The target was the nitrogen regulatory IIA component of the phosphotransferase system (PTS) from Rhizobiaceae. Its binding site combined a hydrophobic stretch of helix with nearby loops and strands, bordered by arginines.

Target sequence: MKLQDFLPSENIVVGVQAGSKDQVLRLLAEIASKKCGLAAVDISKGLLDRERLGSTGIGDGIAIPHARFEELREPLCLCAKLAKPLDFDAMDGQPVDVVILLLSPANAGRDGLNMLSCVARKFRDERILPKIGQAGSAEEIYAILTS

Starting minibinder, 94 residues long: QEEEIMEEAEEIREEMIEMEENGDDDEEMNELVIEFAYEFAEEQVEEHKDIKLTDREDFAEDIIILILFKGPKKEFGPEEIAEQIMEVFEKLAQ

In silico complex, binder last:
Amino acid sequence: MKLQDFLPSENIVVGVQAGSKDQVLRLLAEIASKKCGLAAVDISKGLLDRERLGSTGIGDGIAIPHARFEELREPLCLCAKLAKPLDFDAMDGQPVDVVILLLSPANAGRDGLNMLSCVARKFRDERILPKIGQAGSAEEIYAILTS
Amino acid sequence: QEEEIMEEAEEIREEMIEMEENGDDDEEMNELVIEFAYEFAEEQVEEHKDIKLTDREDFAEDIIILILFKGPKKEFGPEEIAEQIMEVFEKLAQ
Repeated sequence: MKLQDFLPSENIVVGVQAGSKDQVLRLLAEIASKKCGLAAVDISKGLLDRERLGSTGIGDGIAIPHARFEELREPLCLCAKLAKPLDFDAMDGQPVDVVILLLSPANAGRDGLNMLSCVARKFRDERILPKIGQAGSAEEIYAILTS
Repeated sequence: QEEEIMEEAEEIREEMIEMEENGDDDEEMNELVIEFAYEFAEEQVEEHKDIKLTDREDFAEDIIILILFKGPKKEFGPEEIAEQIMEVFEKLAQ
């Protein structure tokens, strides 16, 4: 499984403005709602419920908020480059610059884990986030993520 | 308990480093980490009645992130991995 198999270029958003973790998750839930048909409030509740178990800010400027939804039929992935670094309560205490949202069907089995693994491996390369930081468009970010 | 987690984390980390040095396929590495994380999460759920069965997926996801994102880096050793795994477990056990 490659990142481009579940992250289309139209799901990459730049210049996302949010003042808090809750606000960015609600904003991304609204974007996701338009693409998958679930109610935005149900998406944001699922993401915030997962966040209560522990921050999905994995460190080094990256967060991967994720949750499972019973009414979701297809996985959905979004990539958001934030306009400003955001306090996400990340594991390393660093602010977050990029948020990768992953919504999975509740019955997806290992497919949700495979997507999460793919994203985590891509961002393990320390050169990826700085390149995204210099990118000015969703097309540039897509080229970085799929190279 | 903590010693056992550190030993398992070190074994998986060294295997991942070896796979990267050999140029092994990304999918083989993902499969290794997923199997470890899922089996480990299932064992912890069975040993701890305060963890819901649905929470094992959340635990496995956090273990996958720790191992794939942090584990191969030289400055992030097995003690740090074990501490992070224990923190995730403690949060889920609440």

None of these binders was made or assayed, so all structures and outcomes are computed predictions.

In the starting model, the binder's second and third helices lay against the target's Leu113, Leu116 and Ser117, while acidic side chains paired with the surrounding arginines. Each mutant was built from the incumbent, the best design so far, and its swaps were kept only if it did better.

Isoleucine 65 to phenylalanine gave a worse predicted binder. From helix 3, the isoleucine had nestled against the target's Ile58 and Leu116. The mutant could not be placed reliably, perhaps because the ring was too bulky for that spot.

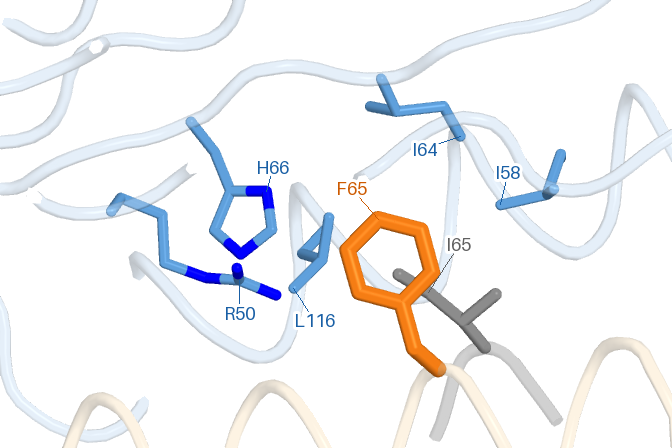
Isoleucine 65 to phenylalanine near the target's Ile58, His66 and Leu116, with the old side chain gray, the new one orange and target residues blue. In every panel, a dashed line is a polar contact in that particular model; some don't hold up in repeat predictions, and the text doesn't count them.

In the mutant combining asparagine 30 to histidine, isoleucine 34 to serine and lysine 70 to asparagine, predicted recognition of the target was poorer than in the incumbent. On binder helix 2, Asn30 had touched the target's Ser117, and Ile34 had covered its Arg110, Leu113 and Asn114. Losing that hydrophobic cover may have hurt, but no trustworthy pose emerged and no swap could be singled out.

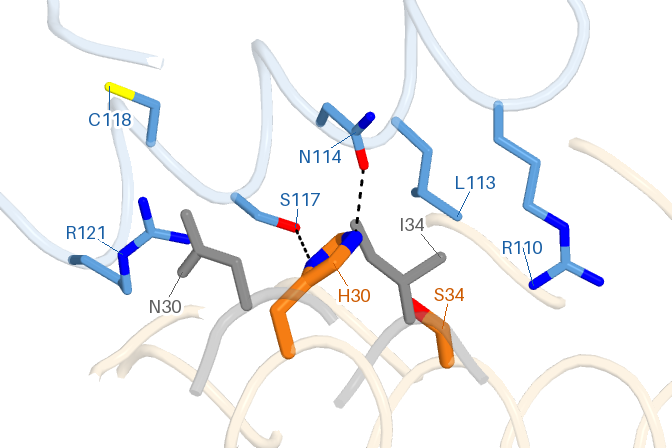
Asparagine 30 to histidine and isoleucine 34 to serine, opposite the target's Leu113, Asn114 and Ser117.

Under glutamate 35 to proline, aspartate 58 to serine and isoleucine 65 to valine, computed affinity hardly moved. The first two swaps removed salt bridges to the target's Arg110 and Arg68, while valine still reached its Ile58 and Leu116. Those bridges may have been dispensable, though effects could have cancelled.

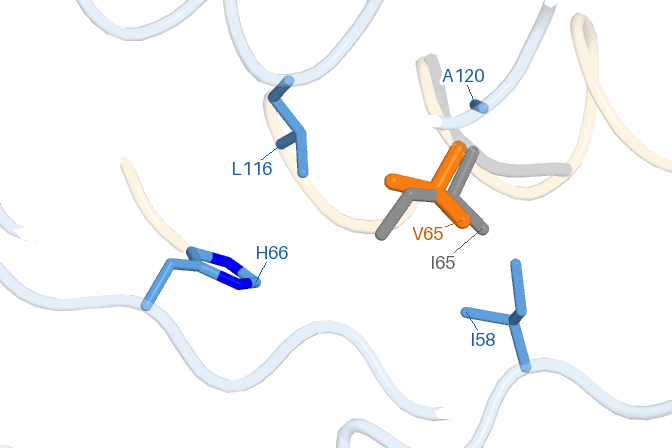
Isoleucine 65 to valine, beside the target's Ile58 and Leu116.

With aspartate 58 to isoleucine in place, the target was predicted to be engaged about as well as by the incumbent. This helix 3 position exchanged its salt bridge to the target's Arg68 for contact with its Arg50 and Leu53, apparently an even trade.

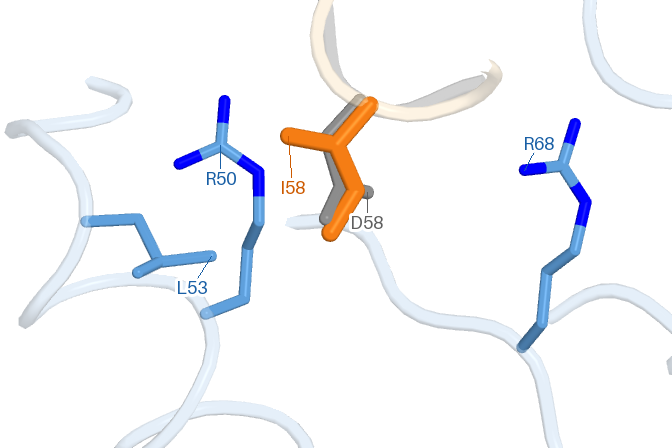
Aspartate 58 to isoleucine, among the target's Arg50, Leu53 and Arg68.

Isoleucine 64 to methionine, leucine 66 to asparagine and lysine 70 to glutamate made a worse binder in the model. Of these helix 3 residues, only Ile64 had been firmly seated, against the target's Leu113 and Ser117. With the mutant's placement uncertain, the cause remained open.

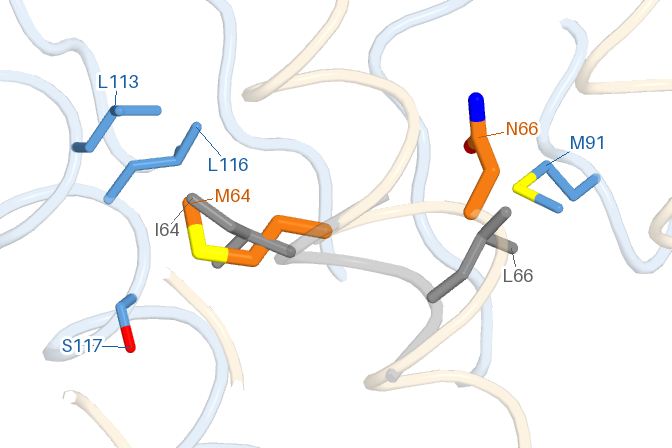
Isoleucine 64 to methionine and leucine 66 to asparagine, with the target's Met91, Leu113 and Ser117.

In the mutant carrying asparagine 30 to aspartate, glutamate 31 to asparagine and leucine 68 to alanine, predicted recognition was greatly improved. Where asparagine had only rested on the target's Ser117, the binder's Asp30 also hydrogen-bonded to it and used its new charge to pair with the target's Arg121. Binder position 31 remained marginal. On helix 3, the small Ala68 kept leucine's contact with the target's Ser117 and its backbone hydrogen bond to the target's Arg124, and also met the target's Ala120. Better charge pairing and a closer fit were both plausible causes, though neither was isolated. This mutant became the incumbent.

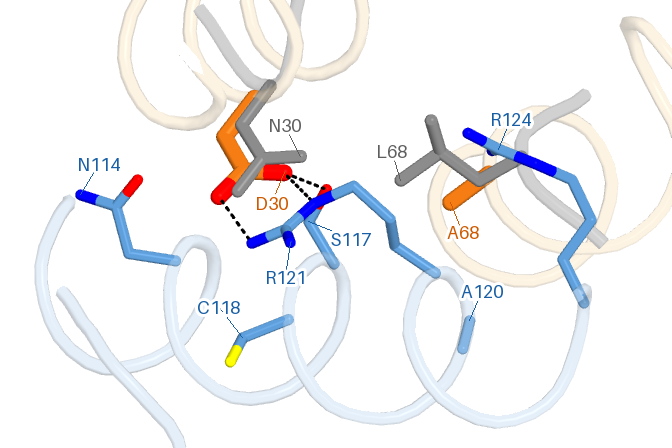
Leucine 68 to alanine and asparagine 30 to aspartate, facing the target's Ser117, Ala120, Arg121 and Arg124.

Under isoleucine 34 to alanine, glutamate 61 to asparagine and aspartate 62 to tyrosine, expected affinity fell sharply. Alanine still touched the target's Leu113 but fell short of its Arg110 and Asn114, and the other swaps erased salt bridges to its Arg68 and Arg50. New contacts, including tyrosine against the target's Met91, apparently could not compensate.

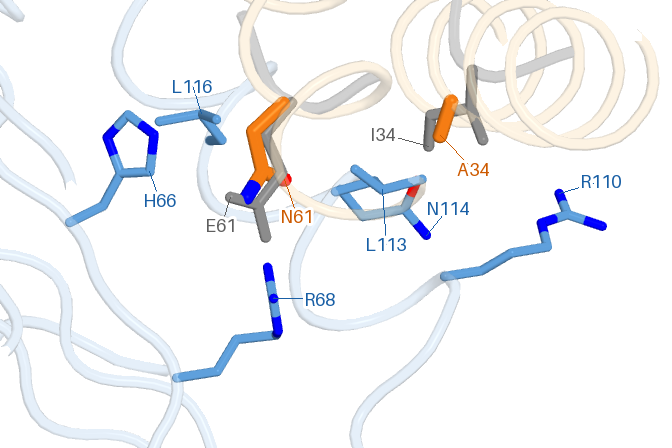
Glutamate 61 to asparagine and isoleucine 34 to alanine, near the target's Arg68, Leu113 and Asn114.

With alanine 68 to glutamate, modelled engagement was worse than the incumbent's. The glutamate gained a hydrogen bond to the target's Ser117 and a salt bridge to its Arg124. Fitting a long, charged side chain into alanine's space, and stripping away its water, probably cost more than those bonds repaid.

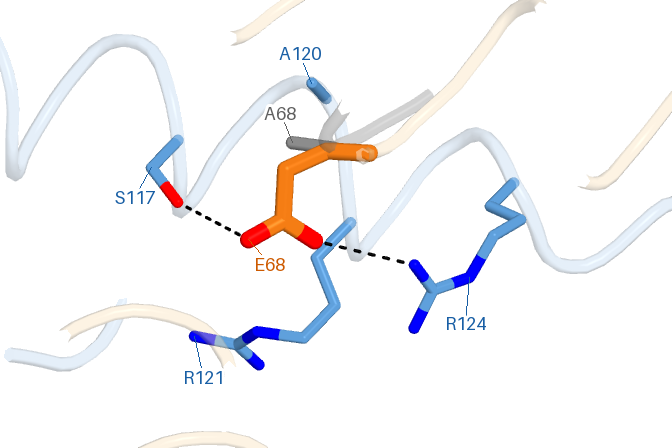
Alanine 68 to glutamate, beside the target's Ser117 and Arg124.

Aspartate 26 to asparagine, valine 33 to leucine and isoleucine 34 to leucine produced a far worse predicted binder. Along binder helix 2, neutral Asn26 lost the salt bridge to the target's Arg121, and Leu33 found no lasting contact. The binder's Leu34 retained only the target's Leu113, hinting that shape mattered as well as size, although the blame could not be divided.

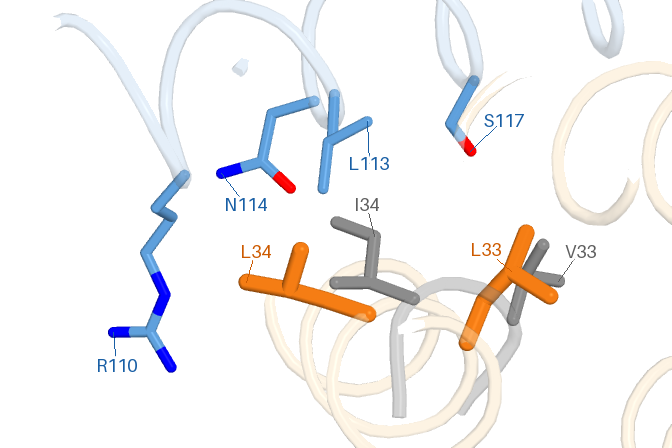
Isoleucine 34 to leucine and valine 33 to leucine, opposite the target's Leu113, Asn114 and Ser117.

In the lysine 70 to isoleucine mutant, computed recognition was far poorer than in the incumbent. The lysine, on helix 3, had merely grazed the target's Ile58 and Met91, and isoleucine made no steady contact. Such faint contacts did not explain so large a loss.

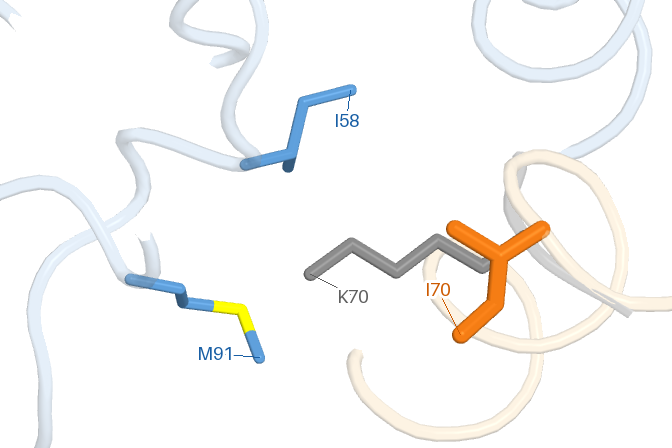
Lysine 70 to isoleucine, near the target's Ile58 and Met91.

Under glutamate 20 to aspartate, alanine 68 to lysine and proline 72 to isoleucine, predicted affinity dropped steeply. The original residues had all engaged the target's Arg124, through a salt bridge, a backbone hydrogen bond and packing, respectively. Lysine may have brought unwelcome bulk and positive charge, but there was no dependable pose to check.

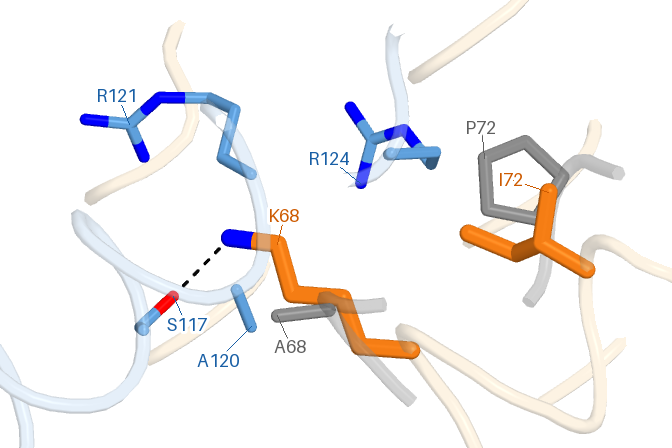
Alanine 68 to lysine and proline 72 to isoleucine, with the target's Ala120, Arg121 and Arg124.

With lysine 70 to arginine in place, the target was expected to be held about as well as by the incumbent. Arginine added a hydrogen bond to the backbone of the target's Ile58, to no clear benefit. Set beside the other swaps here, this suggested that a long, positive side chain suited the position.

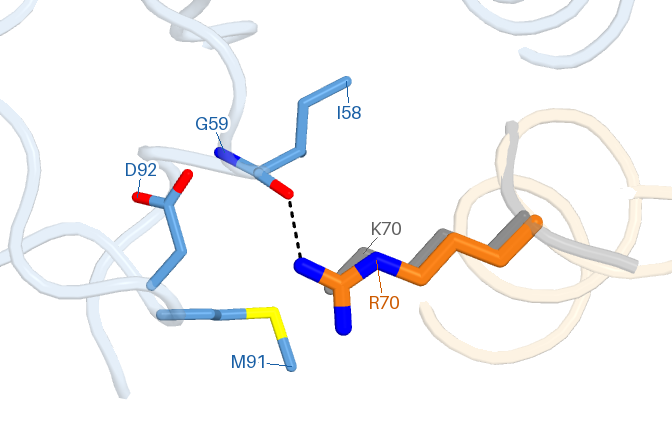
Lysine 70 to arginine, beside the target's Ile58, Gly59, Met91 and Asp92.

Glutamate 35 to aspartate, glutamate 57 to leucine and phenylalanine 69 to tyrosine yielded a worse computed binder. Aspartate preserved the bridge to the target's Arg110, whereas leucine lost the one to its Arg68. Tyrosine occupied much the same pocket as phenylalanine and hydrogen-bonded to the target's Asp60. Either the missing charge or the added hydroxyl could have contributed.

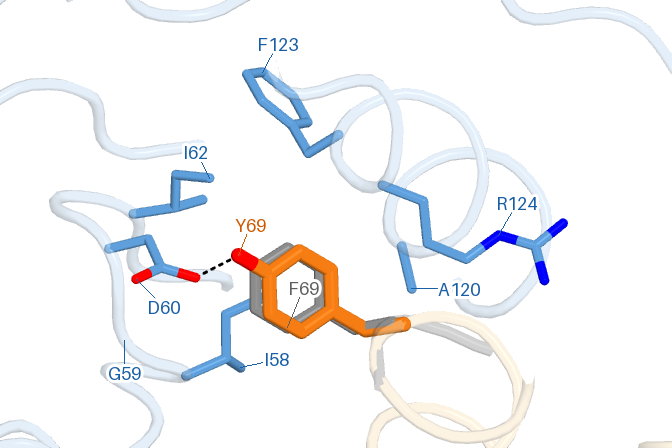
Phenylalanine 69 to tyrosine, among the target's Ile58, Asp60, Phe123 and Arg124.

In the glutamate 61 to alanine mutant, predicted recognition roughly equalled the incumbent's. Alanine gave up a salt bridge to the target's Arg68 and only skimmed its His66 and Leu116. The binder's Glu57 also paired with that arginine in the incumbent, which may have cushioned the loss.

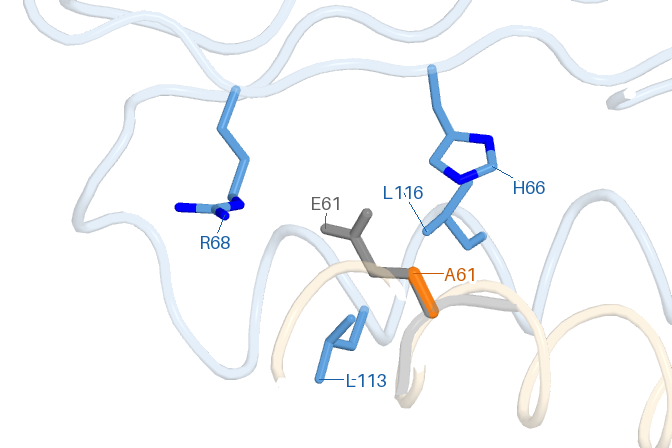
Glutamate 61 to alanine, near the target's His66, Arg68 and Leu116.

Under glutamate 20 to isoleucine, modelled affinity stayed about level. This helix 1 position lost its salt bridge to the target's Arg124 and gained nothing steady in return, so the bridge seemed to contribute little.

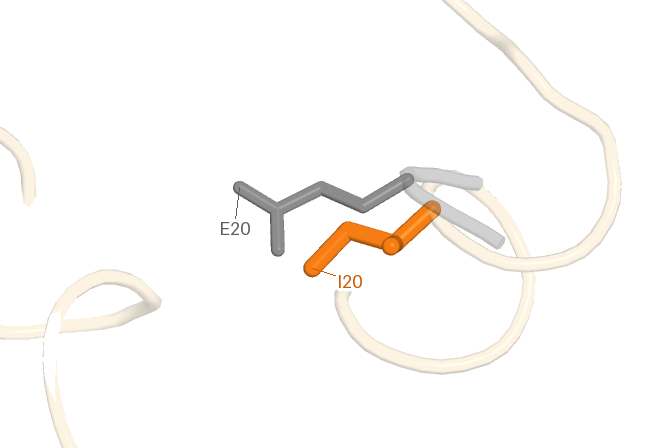
Glutamate 20 to isoleucine, with the old binder overlaid on the new pose and no target residue near enough to draw.

With isoleucine 64 to valine in place, the target was predicted to be engaged better than by the incumbent. Although a carbon smaller, valine kept contact with the target's Leu113 and Ser117 and added its Leu116. The binder's Ala60 also met the target's Leu113, and the binder's Tyr38 hydrogen-bonded to the backbone of the target's Arg110. Trimming the side chain probably let the helices settle closer, and the swap was kept.

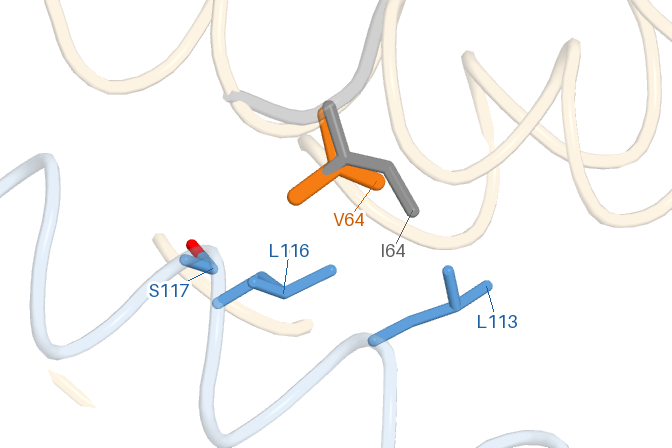
Isoleucine 64 to valine, against the target's Leu113, Leu116 and Ser117.

Glutamate 20 to isoleucine, isoleucine 34 to valine and lysine 73 to arginine gave a better predicted binder, and all were kept. Valine let go of the target's Arg110 but, unlike alanine or leucine, held both its Leu113 and Asn114. In the binder's loop, Arg73 preserved lysine's salt bridge to the target's Asp60 and contact with its Arg124. Isoleucine again gave up the bridge to that arginine. That swap had been neutral alone, making the others likelier contributors, but the contacts offered no clear explanation.

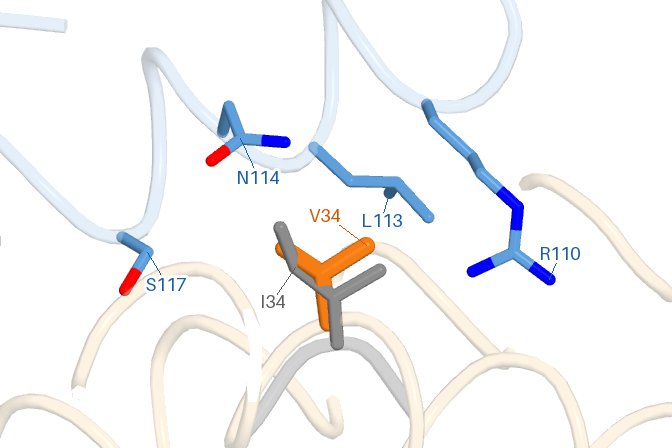
Isoleucine 34 to valine, facing the target's Arg110, Leu113 and Asn114.

That mutant was the best design overall, with a confidently modelled interface and far better predicted binding than the start. Its new residues were Ile20, Asp30, Asn31, Val34, Val64, Ala68 and Arg73.

Final sequence: QEEEIMEEAEEIREEMIEMIENGDDDEEMDNLVVEFAYEFAEEQVEEHKDIKLTDREDFAEDIVILIAFKGPRKEFGPEEIAEQIMEVFEKLAQ

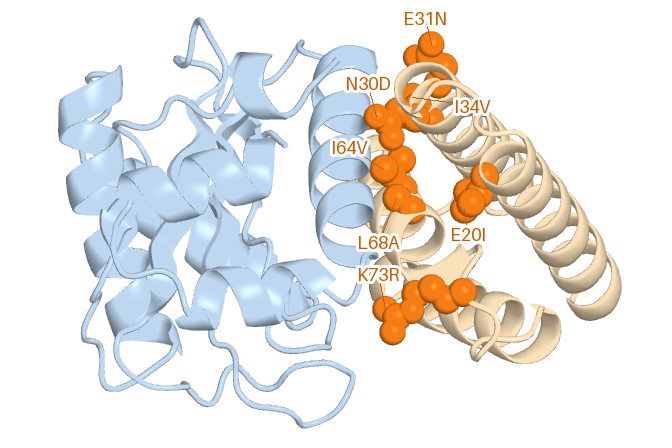
The whole final complex, with the target pale blue, the binder pale orange and side chains that differ from the start as orange spheres.

The predictions favored compact hydrophobic side chains against the target helix running from Leu113 to Ala120. On the binder, that meant valine at 64, beta-branched valine or isoleucine at 34 and 65, and alanine at 68, with Phe69 filling the pocket by the target's Ile58 and Phe123. Among the kept swaps, only valine 64 showed a benefit on its own.

Around that core, the favored designs matched charges. Binder aspartates 26 and 30 faced the target's Arg121, acids on helix 3 faced its Arg50 and Arg68, and a basic residue at 73 faced its Asp60. Binder position 70 did best as lysine or arginine, while the acids at 20, 58 and 61 could each be spared. The predictions argued against an aromatic ring at 65, a long charged side chain at 68 and loss of the positive charge at 70. At the center of this site, they seemed to reward a close fit more than extra polar bonds.